The target is the SynChlorMet cassette protein ScmD from Methanomicrobiaceae, and the binder is a nanobody.

Target sequence: MTNADIKPVQNPQIIFREEFDDWAILFDPDTGEAYGLNPTGAWVWKLLDGKNSIEEICESIRGAFSDVPAGSPAEITTFIDELVEKGFAGQDVTPHGTG

Starting nanobody: EVQLVESGGGLVQAGGSLRLFCAASGFTVVDDDLAWLRQAPGKRREWVALIYPDGSIYYADSVKDRFTISRDNAKNTVSLQMNSLKPEDTAIYFCARPISRFMFLWGQGTQVTVSS

This is the structural model for those sequences.
């Protein structure tokens, strides 16, 4: 259950490779799983630093992608929940800005 | 475990045709969105075609009327028929399953090279 006060954080073992076309790849070297991210997804991933709430992530994307749909808070929440389910991110209910 | 395996790539003369196939395992193609993406040398990755469970289809403007995406539920595959090929269609083509608005599962890709 996602809480609006949750500040998601990347699993540090996941490899992120941003392409020059702003698309990106997430890769788990332990499982061999790889997933593609479009440019908006790559931006969300970069904000999973344990310091940004879902609402703050949504605000950041709207500022960065004003001419392109950034996705709704519900869509961003769904994406983060998928990352957590796959072990690519975690949820932190307390602010810990250091990892 | 979900897997997508592309095949059917190769060298073809401009004006020719080629059909790509994507074999899916771990899920059924009838129940999910499926897409083709491509990346040409030095170019941005772009979506090419998308097919939804209800049969709705979208194509990028650059391939509209030349490419056809279709689904074979019996073989659990999706295919891309590419007609009137141009050198600018040269790219690695990826079969993709959208997981969310932002994230996709991709196969390893298949190379298509269109010679003049």
């Amino acid at each position: 259950m996602t809480n609006a006060d949750i500040k998601p954080v990347q699993n540090p073992q996941i490899i992120f490779r941003e392409e020059f076309d702003d698309w990106a790849i997430l890769f788990d070297p332990d499982t061999g799983e790889a997933y593609g991210l479009n440019p908006t997804g790559a931006w969300v991933w970069k904000l999973l630093d344990g310091k940004n709430s879902i609402e703050e992530i949504c605000e950041s994307i709207r500022g960065a992608f004003s001419d392109v749909p950034a996705g709704s808070p519900a869509e961003i929440t769904t994406f983060i929940d998928e990352l957590v389910e796959k072990g690519f991110a975690g949820q932190d209910v307390t602010p810990h800005g250091t990892g | 475990e979900v897997q997508l395996v592309e095949s059917g790539g190769g060298l073809v003369q401009a004006g020719g045709s080629l059909r790509l196939f994507c074999a899916a395992s771990g899920f059924t193609v009838v129940d999910d969105d499926l897409a083709w993406l491509r990346q040409a040398p030095g170019k941005r990755r772009e979506w090419v075609a998308l097919i939804y469970p209800d049969g709705s289809i979208y194509y990028a403007d650059s391939v509209k009327d030349r490419f056809t995406i279709s689904r074979d539920n019996a073989k659990n595959t999706v295919s891309l028929q590419m007609n009137s090929l141009k050198p600018e269609d040269t790219a690695i083509y990826f079969c993709a399953r959208p997981i969310s608005r932002f994230m996709f599962l991709w196969g390893q890709g298949t190379q298509v090279t269109v010679s003049s």

The site on ScmD spans strands bearing Trp23 and Tyr35 to Leu37, loops bearing Asp21 and Asn38, and helices bearing Thr40, Gly41 and Glu75 to Lys86. The nanobody meets it with its third hypervariable loop, CDR3, and part of its framework. Residues are numbered sequentially along each chain, not by an antibody scheme. All structures and effects on binding are a prediction model's presumably reasonable guesses, not measurements.

## Design 1

The edits I99S/R101L alter CDR3, where Ile99 rests against target Tyr35 and Glu82. Binder Arg101 forms a salt bridge with target Glu75 and a backbone hydrogen bond to Asn38, and touches Pro69 and Gly71. With these edits introduced, predicted affinity falls. The binder cannot be placed reliably, so its new contacts are unknown, but losing both a charge pair and nonpolar packing is a plausible cause.

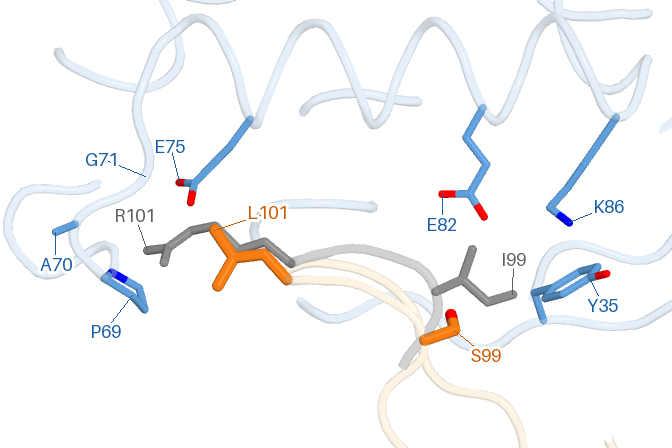
R101L and I99S near target Tyr35, Glu75 and Glu82, with old side chains gray, new ones orange and target residues blue. Throughout, dashed lines are the polar contacts of just the one model drawn; some don't hold up in repeat predictions, and the text doesn't count them.

## Design 2

In F102Y/F104Y/L105W, three CDR3 side chains grow. Phe102 sits among target Thr40, Gly41, Glu75, Ile76 and Phe79, Phe104 against Trp23 and Asn38, and Leu105 against Tyr35. The two phenylalanines also hydrogen-bond, backbone to backbone, with target Asn38 and Gly36 respectively. In this binder, the edits leave predicted binding about the same, and they are not kept.

Both backbone bonds survive, Tyr102 adds a hydrogen bond to the backbone of target Ala70, and Trp105 stays on Tyr35. The binder shifts, gaining contacts such as its Trp47 with target Phe20 and losing others such as its Trp106 with target Trp23. Gains and losses may cancel.

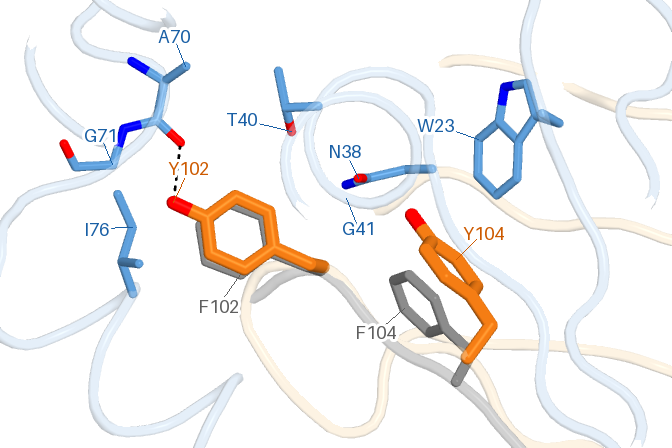
F102Y and F104Y near target Trp23, Asn38 and Ala70.

## Design 3

R101W/F104W puts tryptophan in place of both the arginine paired with target Glu75 and the phenylalanine on target Trp23. Predicted binding, given these edits, drops sharply. No dependable pose emerges; the salt bridge is no longer possible, and the double rings may be too bulky.

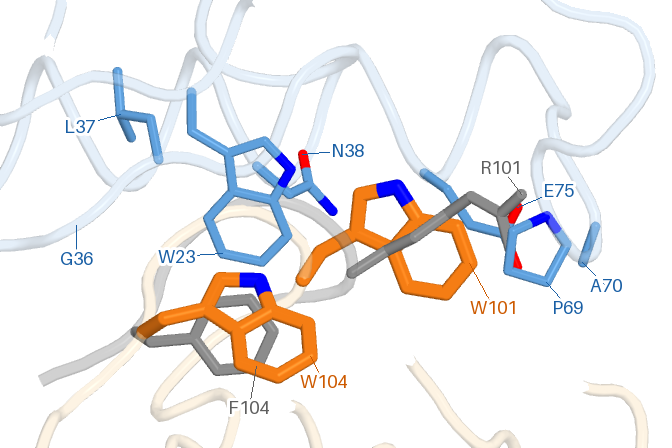
R101W and F104W near target Trp23, Asn38 and Glu75.

## Design 4

R101G/F104S shrinks the same two partners of target Glu75 and Trp23. With this pair introduced, computed affinity falls. The pose is uncertain, but glycine offers no charge to the glutamate, and serine probably covers little of the tryptophan.

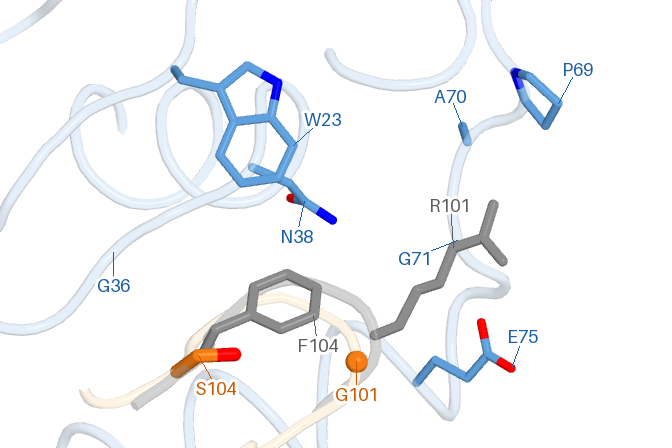
R101G and F104S near target Trp23, Gly36 and Glu75.

## Design 5

I99S/F102Y/F104N changes residues that touch target Tyr35, Phe79 and Trp23, respectively. In this binder, the combination greatly reduces predicted binding and leaves the interface unresolved. Since Tyr102 is tolerated in design 2, suspicion falls on the two small polar replacements.

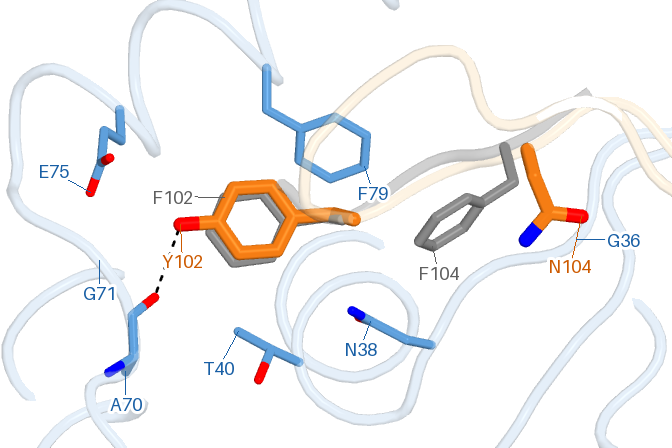
F102Y and F104N near target Gly36, Asn38 and Phe79.

## Design 6

F102I/F104Y/L105Q replaces the ring among the target's helices, the ring on its Trp23 and the leucine on its Tyr35. Modelled binding, given these edits, drops. The new contacts are unclear. Tyr104 is also tolerated in design 2, so reduced packing at binder position 102 or 105 is the likelier cause.

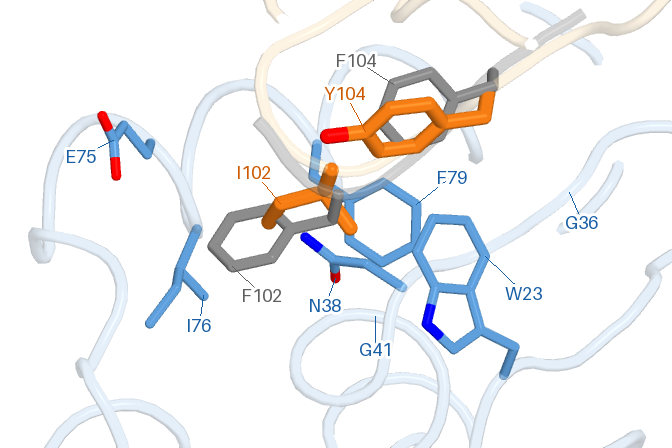
F102I and F104Y near target Trp23, Ile76 and Phe79.

## Design 7

I99V/F102Y/L105P alters two binder residues on target Tyr35, along with the ring beside target Phe79. With these edits introduced, expected affinity falls, and no trustworthy pose results. Proline restricts the backbone and might disturb the neighboring hydrogen bond from binder Phe104 to target Gly36, although its effect is not isolated.

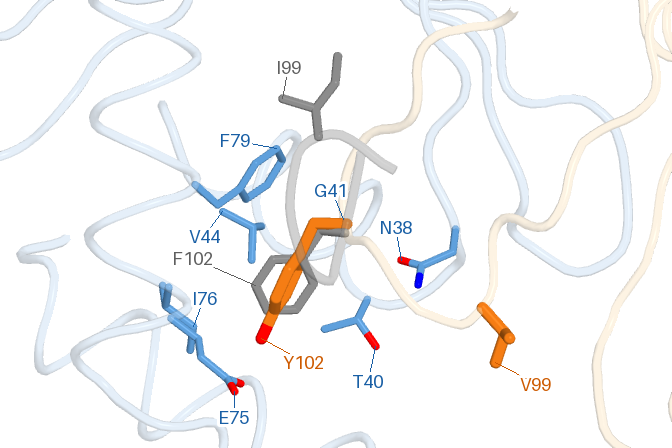
F102Y and I99V near target Asn38, Ile76 and Phe79.

## Design 8

F102Q/F104S exchanges the rings on target Phe79 and Trp23 for polar side chains. In this binder, the exchange severely reduces computed binding. The geometry is in doubt, but glutamine and serine presumably cannot bury the nonpolar surface that two phenyl rings do.

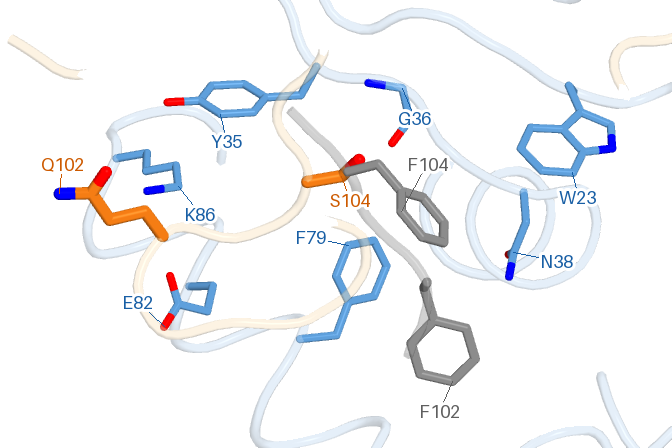
F102Q and F104S, overlaid on the earlier design's pose, near target Trp23, Asn38 and Phe79.

## Design 9

I99F/F102K/F104Q enlarges the residue on target Tyr35 and replaces the rings on target Phe79 and Trp23. Predicted binding, given these edits, drops steeply, with no clear docking position. Burying a lysine's charge could be costly, and a ring at binder position 99 apparently cannot make up for the two removed.

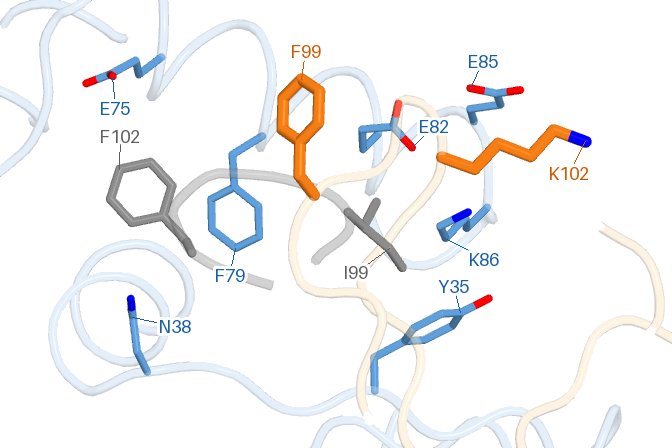
F102K and I99F, overlaid on the earlier design's pose, near target Tyr35, Glu75 and Phe79.

## Design 10

R101Y/F104W returns to the binder's partners for target Glu75 and Trp23. With the pair introduced, modelled affinity falls a long way, and contacts cannot be assigned. As in design 3, lost charge and added bulk come together, so either may be responsible.

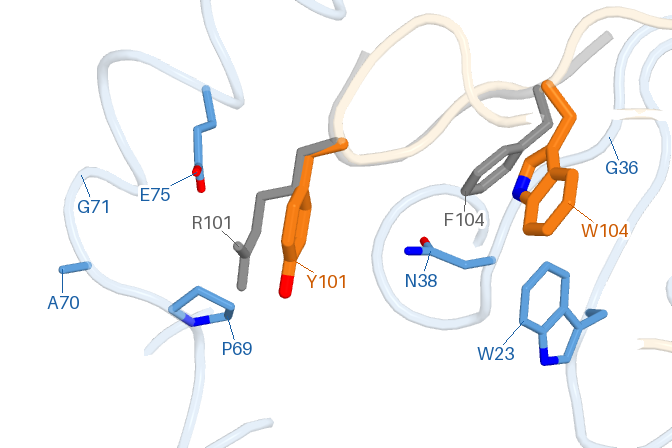
R101Y and F104W near target Trp23, Asn38 and Glu75.

## Design 11

S100G/F102V trims a serine that only grazes target Phe79 and the ring lodged beside target Ile76 and Phe79. In this binder, the edits greatly reduce expected binding. No pose is convincing; valine may underfill the pocket, while glycine may loosen the loop.

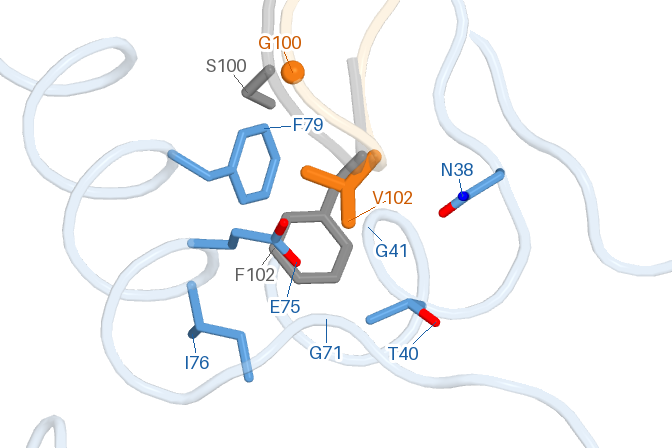
F102V and S100G near target Thr40, Ile76 and Phe79.

## Design 12

F102Y/F104S adds a hydroxyl to the ring among the target's helices and removes the ring on its Trp23. Computed binding, given these edits, drops. The placement is unreliable, but comparison with design 2, which also carries Tyr102, suggests that an aromatic residue at binder position 104 matters.

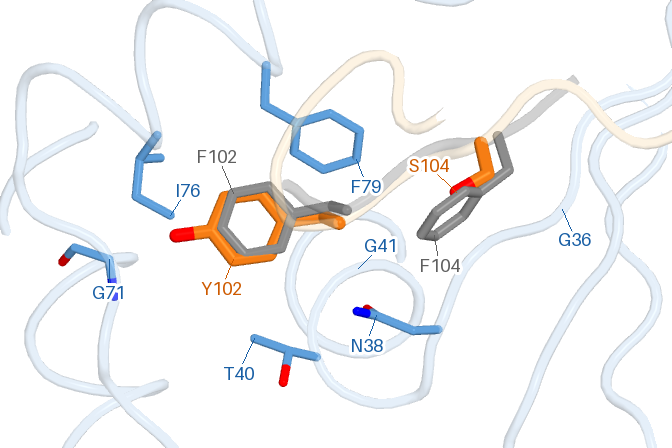
F102Y and F104S near target Gly36, Asn38 and Phe79.

## Design 13

I99H/S100L/F102S changes the isoleucine on target Tyr35 and Glu82, the serine near target Phe79 and the ring in the helical pocket. With these edits introduced, predicted affinity falls sharply, and the binding mode is undefined. An emptied pocket would fit the result, though the other two edits may contribute.

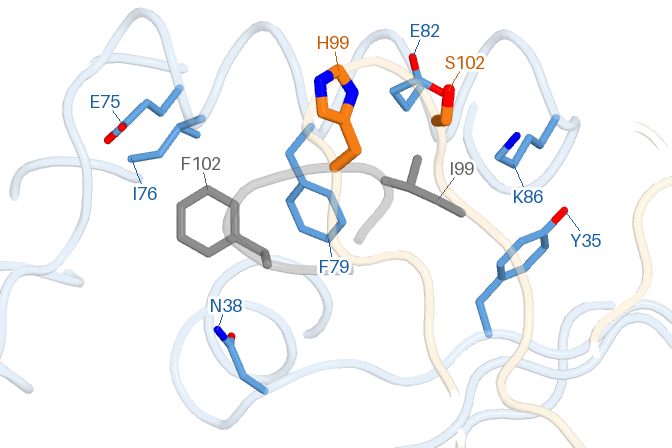
F102S and I99H, overlaid on the earlier design's pose, near target Tyr35, Phe79 and Glu82.

## Design 14

D32W/I99L/S100T involves two loops. Asp32, in CDR1, has no lasting target contact, while Ile99 lies on target Tyr35 and Glu82 and Ser100 brushes Phe79. In this binder, the edits boost predicted binding. This becomes the best design so far, and all three are carried forward.

Leu99 retains the isoleucine's partners, and Thr100 now lies against target Thr78, Phe79 and Glu82. Framework Arg45 gains a salt bridge with target Asp21, whereas Trp32 makes no steady contact. Threonine's extra methyl group plausibly improves the fit against the helix, but no single edit can take the credit.

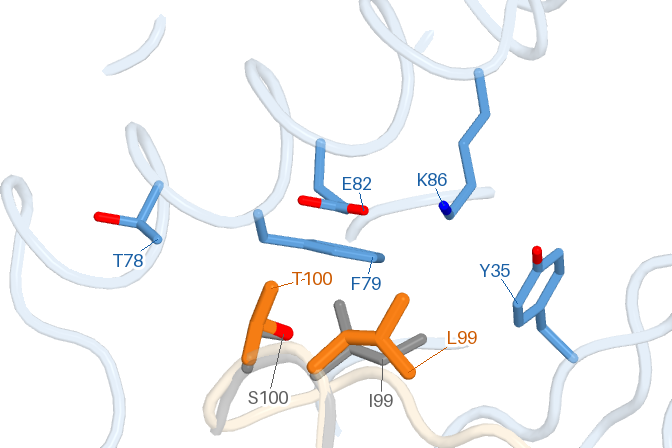
I99L and S100T near target Tyr35, Thr78, Phe79 and Glu82.

## Design 15

T28A/F102L/M103F alters a CDR1 threonine with no regular contact, the pocket phenylalanine, and a methionine nestled among target Tyr35, Leu37, Phe79, Leu83 and Lys86. Modelled binding, given these edits, drops far below that of the best design so far. No firm pose is found. Both CDR3 replacements remain hydrophobic, so shape may be at issue: a rigid ring may not fit where flexible methionine does, and leucine lacks phenylalanine's flat face.

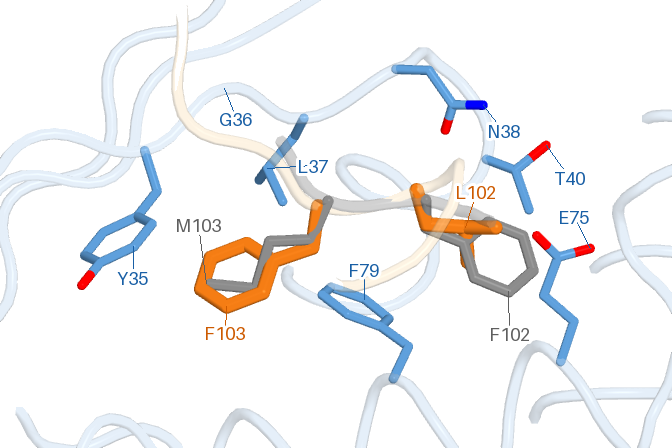
F102L and M103F near target Tyr35, Leu37 and Phe79.

## Design 16

Y58D/P98L changes Tyr58 in CDR2 and Pro98 in CDR3, neither of which consistently touches the target. With the pair introduced, predicted affinity rises, and both edits join the best design so far.

Neither new residue makes a steady contact, although framework Trp106 now meets target Tyr35. The contacts do not directly explain the gain; removing proline might let CDR3 settle differently.

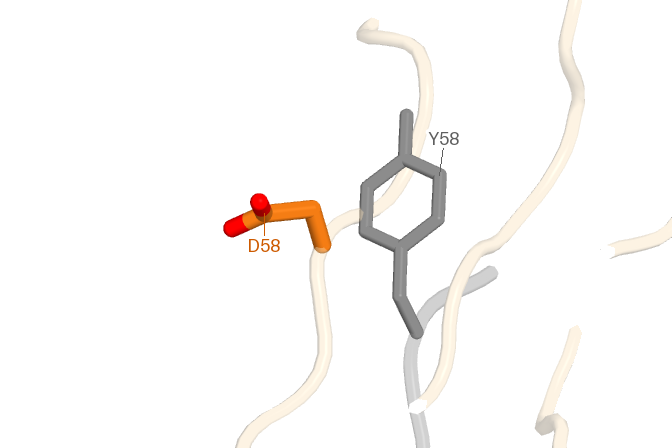
Y58D, with no target residue close enough to be drawn.

## Design 17

V30S/Y52E replaces Val30 in CDR1 and Tyr52 in CDR2, which also lack persistent target contacts. In this binder, the edits do not appreciably alter computed binding and are not kept. Binder Leu99 picks up a contact with target Glu82, but neither new side chain engages the target, which probably explains the indifference.

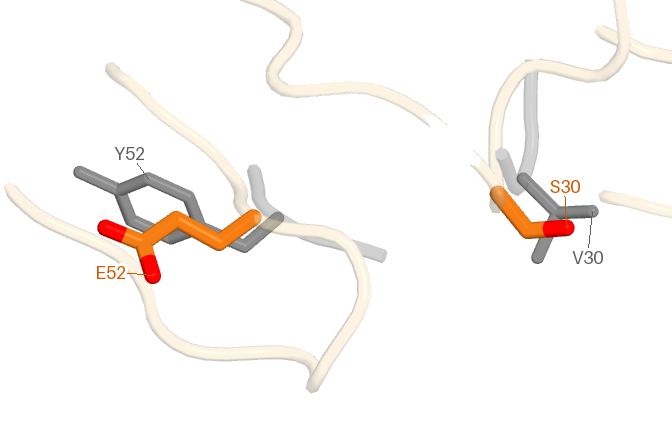
V30S and Y52E, with no target residue near enough to be shown.

## Design 18

R101A/F102I shortens the arginine paired with target Glu75 and replaces the ring that reaches target Thr40 and Gly41. Expected binding, given these edits, drops.

Ala101 still touches target Glu75 but loses the salt bridge and the hydrogen bond to Asn38. Ile102 keeps its backbone bond to target Asn38 and its packing against Glu75, Ile76 and Phe79, yet no longer reaches Thr40 or Gly41. Lost charge pairing and a less completely filled pocket may both contribute.

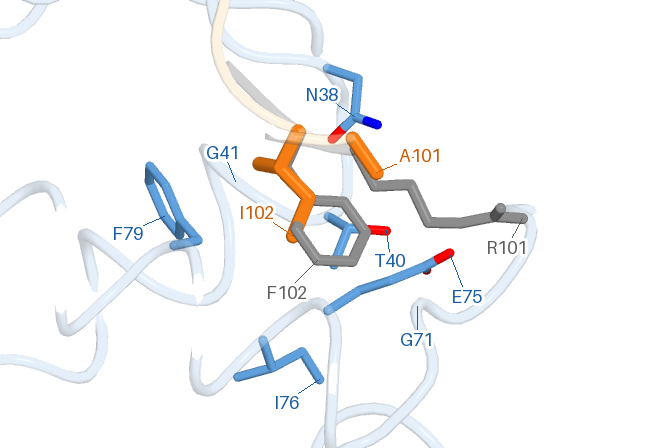
F102I and R101A near target Thr40, Gly41 and Glu75.

## Design 19

T100Y/F104Y/L105Y introduces three tyrosines into CDR3. Beforehand, Thr100 contacts target Thr78, Phe79 and Glu82, Phe104 contacts Trp23, Gly36 and Leu37, and Leu105 contacts Tyr35. With these edits introduced, predicted affinity falls steeply, leaving no credible pose. Design 2 tolerates large aromatics at binder positions 104 and 105, so crowding at position 100 is a reasonable, though untested, explanation.

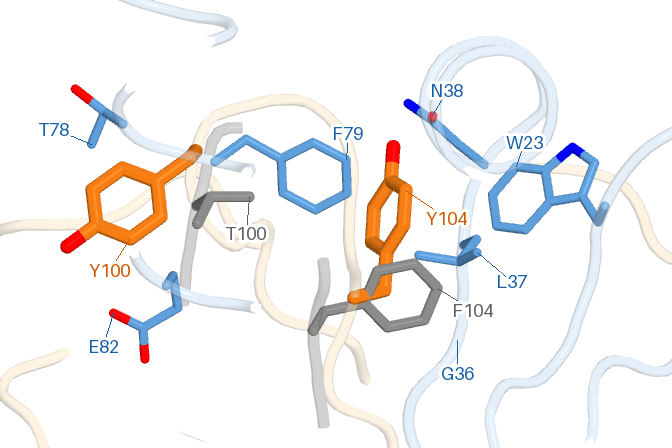
F104Y and T100Y near target Trp23, Thr78, Phe79 and Glu82.

## What the predictions favor

The best design overall is design 16, which carries D32W/Y58D/P98L/I99L/S100T. Its predicted binding is far better than that of the starting nanobody, and its interface is modelled with moderate confidence.

Final nanobody: EVQLVESGGGLVQAGGSLRLFCAASGFTVVDWDLAWLRQAPGKRREWVALIYPDGSIDYADSVKDRFTISRDNAKNTVSLQMNSLKPEDTAIYFCARLLTRFMFLWGQGTQVTVSS

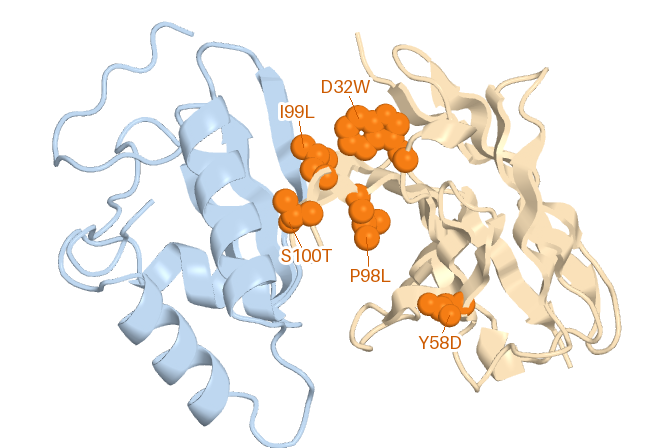
The final complex, with the target pale blue, the binder pale orange and side chains that differ from the start as orange spheres.

The predictions favor an interface carried by binder residues 99 to 105, fastened by backbone hydrogen bonds to target Gly36 and Asn38. Against the target's helices, they favor arginine at 101 to pair with Glu75, and phenylalanine at 102 to fill the pocket between Thr40, Gly41, Ile76 and Phe79. Against its strands, they favor phenylalanine at 104 on Trp23, and nonpolar residues such as leucine at 99 and 105 on Tyr35. Tyrosine at 102 and 104 is tolerated in one combination. Compact Thr100 and flexible Met103 complete the binder's packing, while framework Gln39, Arg44 and Arg45 offer polar and positive partners to target Glu19, Asp21 and Asp22.

Designs fare worse in the predictions when they remove Arg101, make position 102 nonaromatic, put tryptophan or a nonaromatic polar residue at 104, or place a bulky residue at 100. Because every design combines edits, these preferences are inferences. The predicted gains come with binder residues 101 to 105 left intact and the changes made beside that stretch or away from the interface.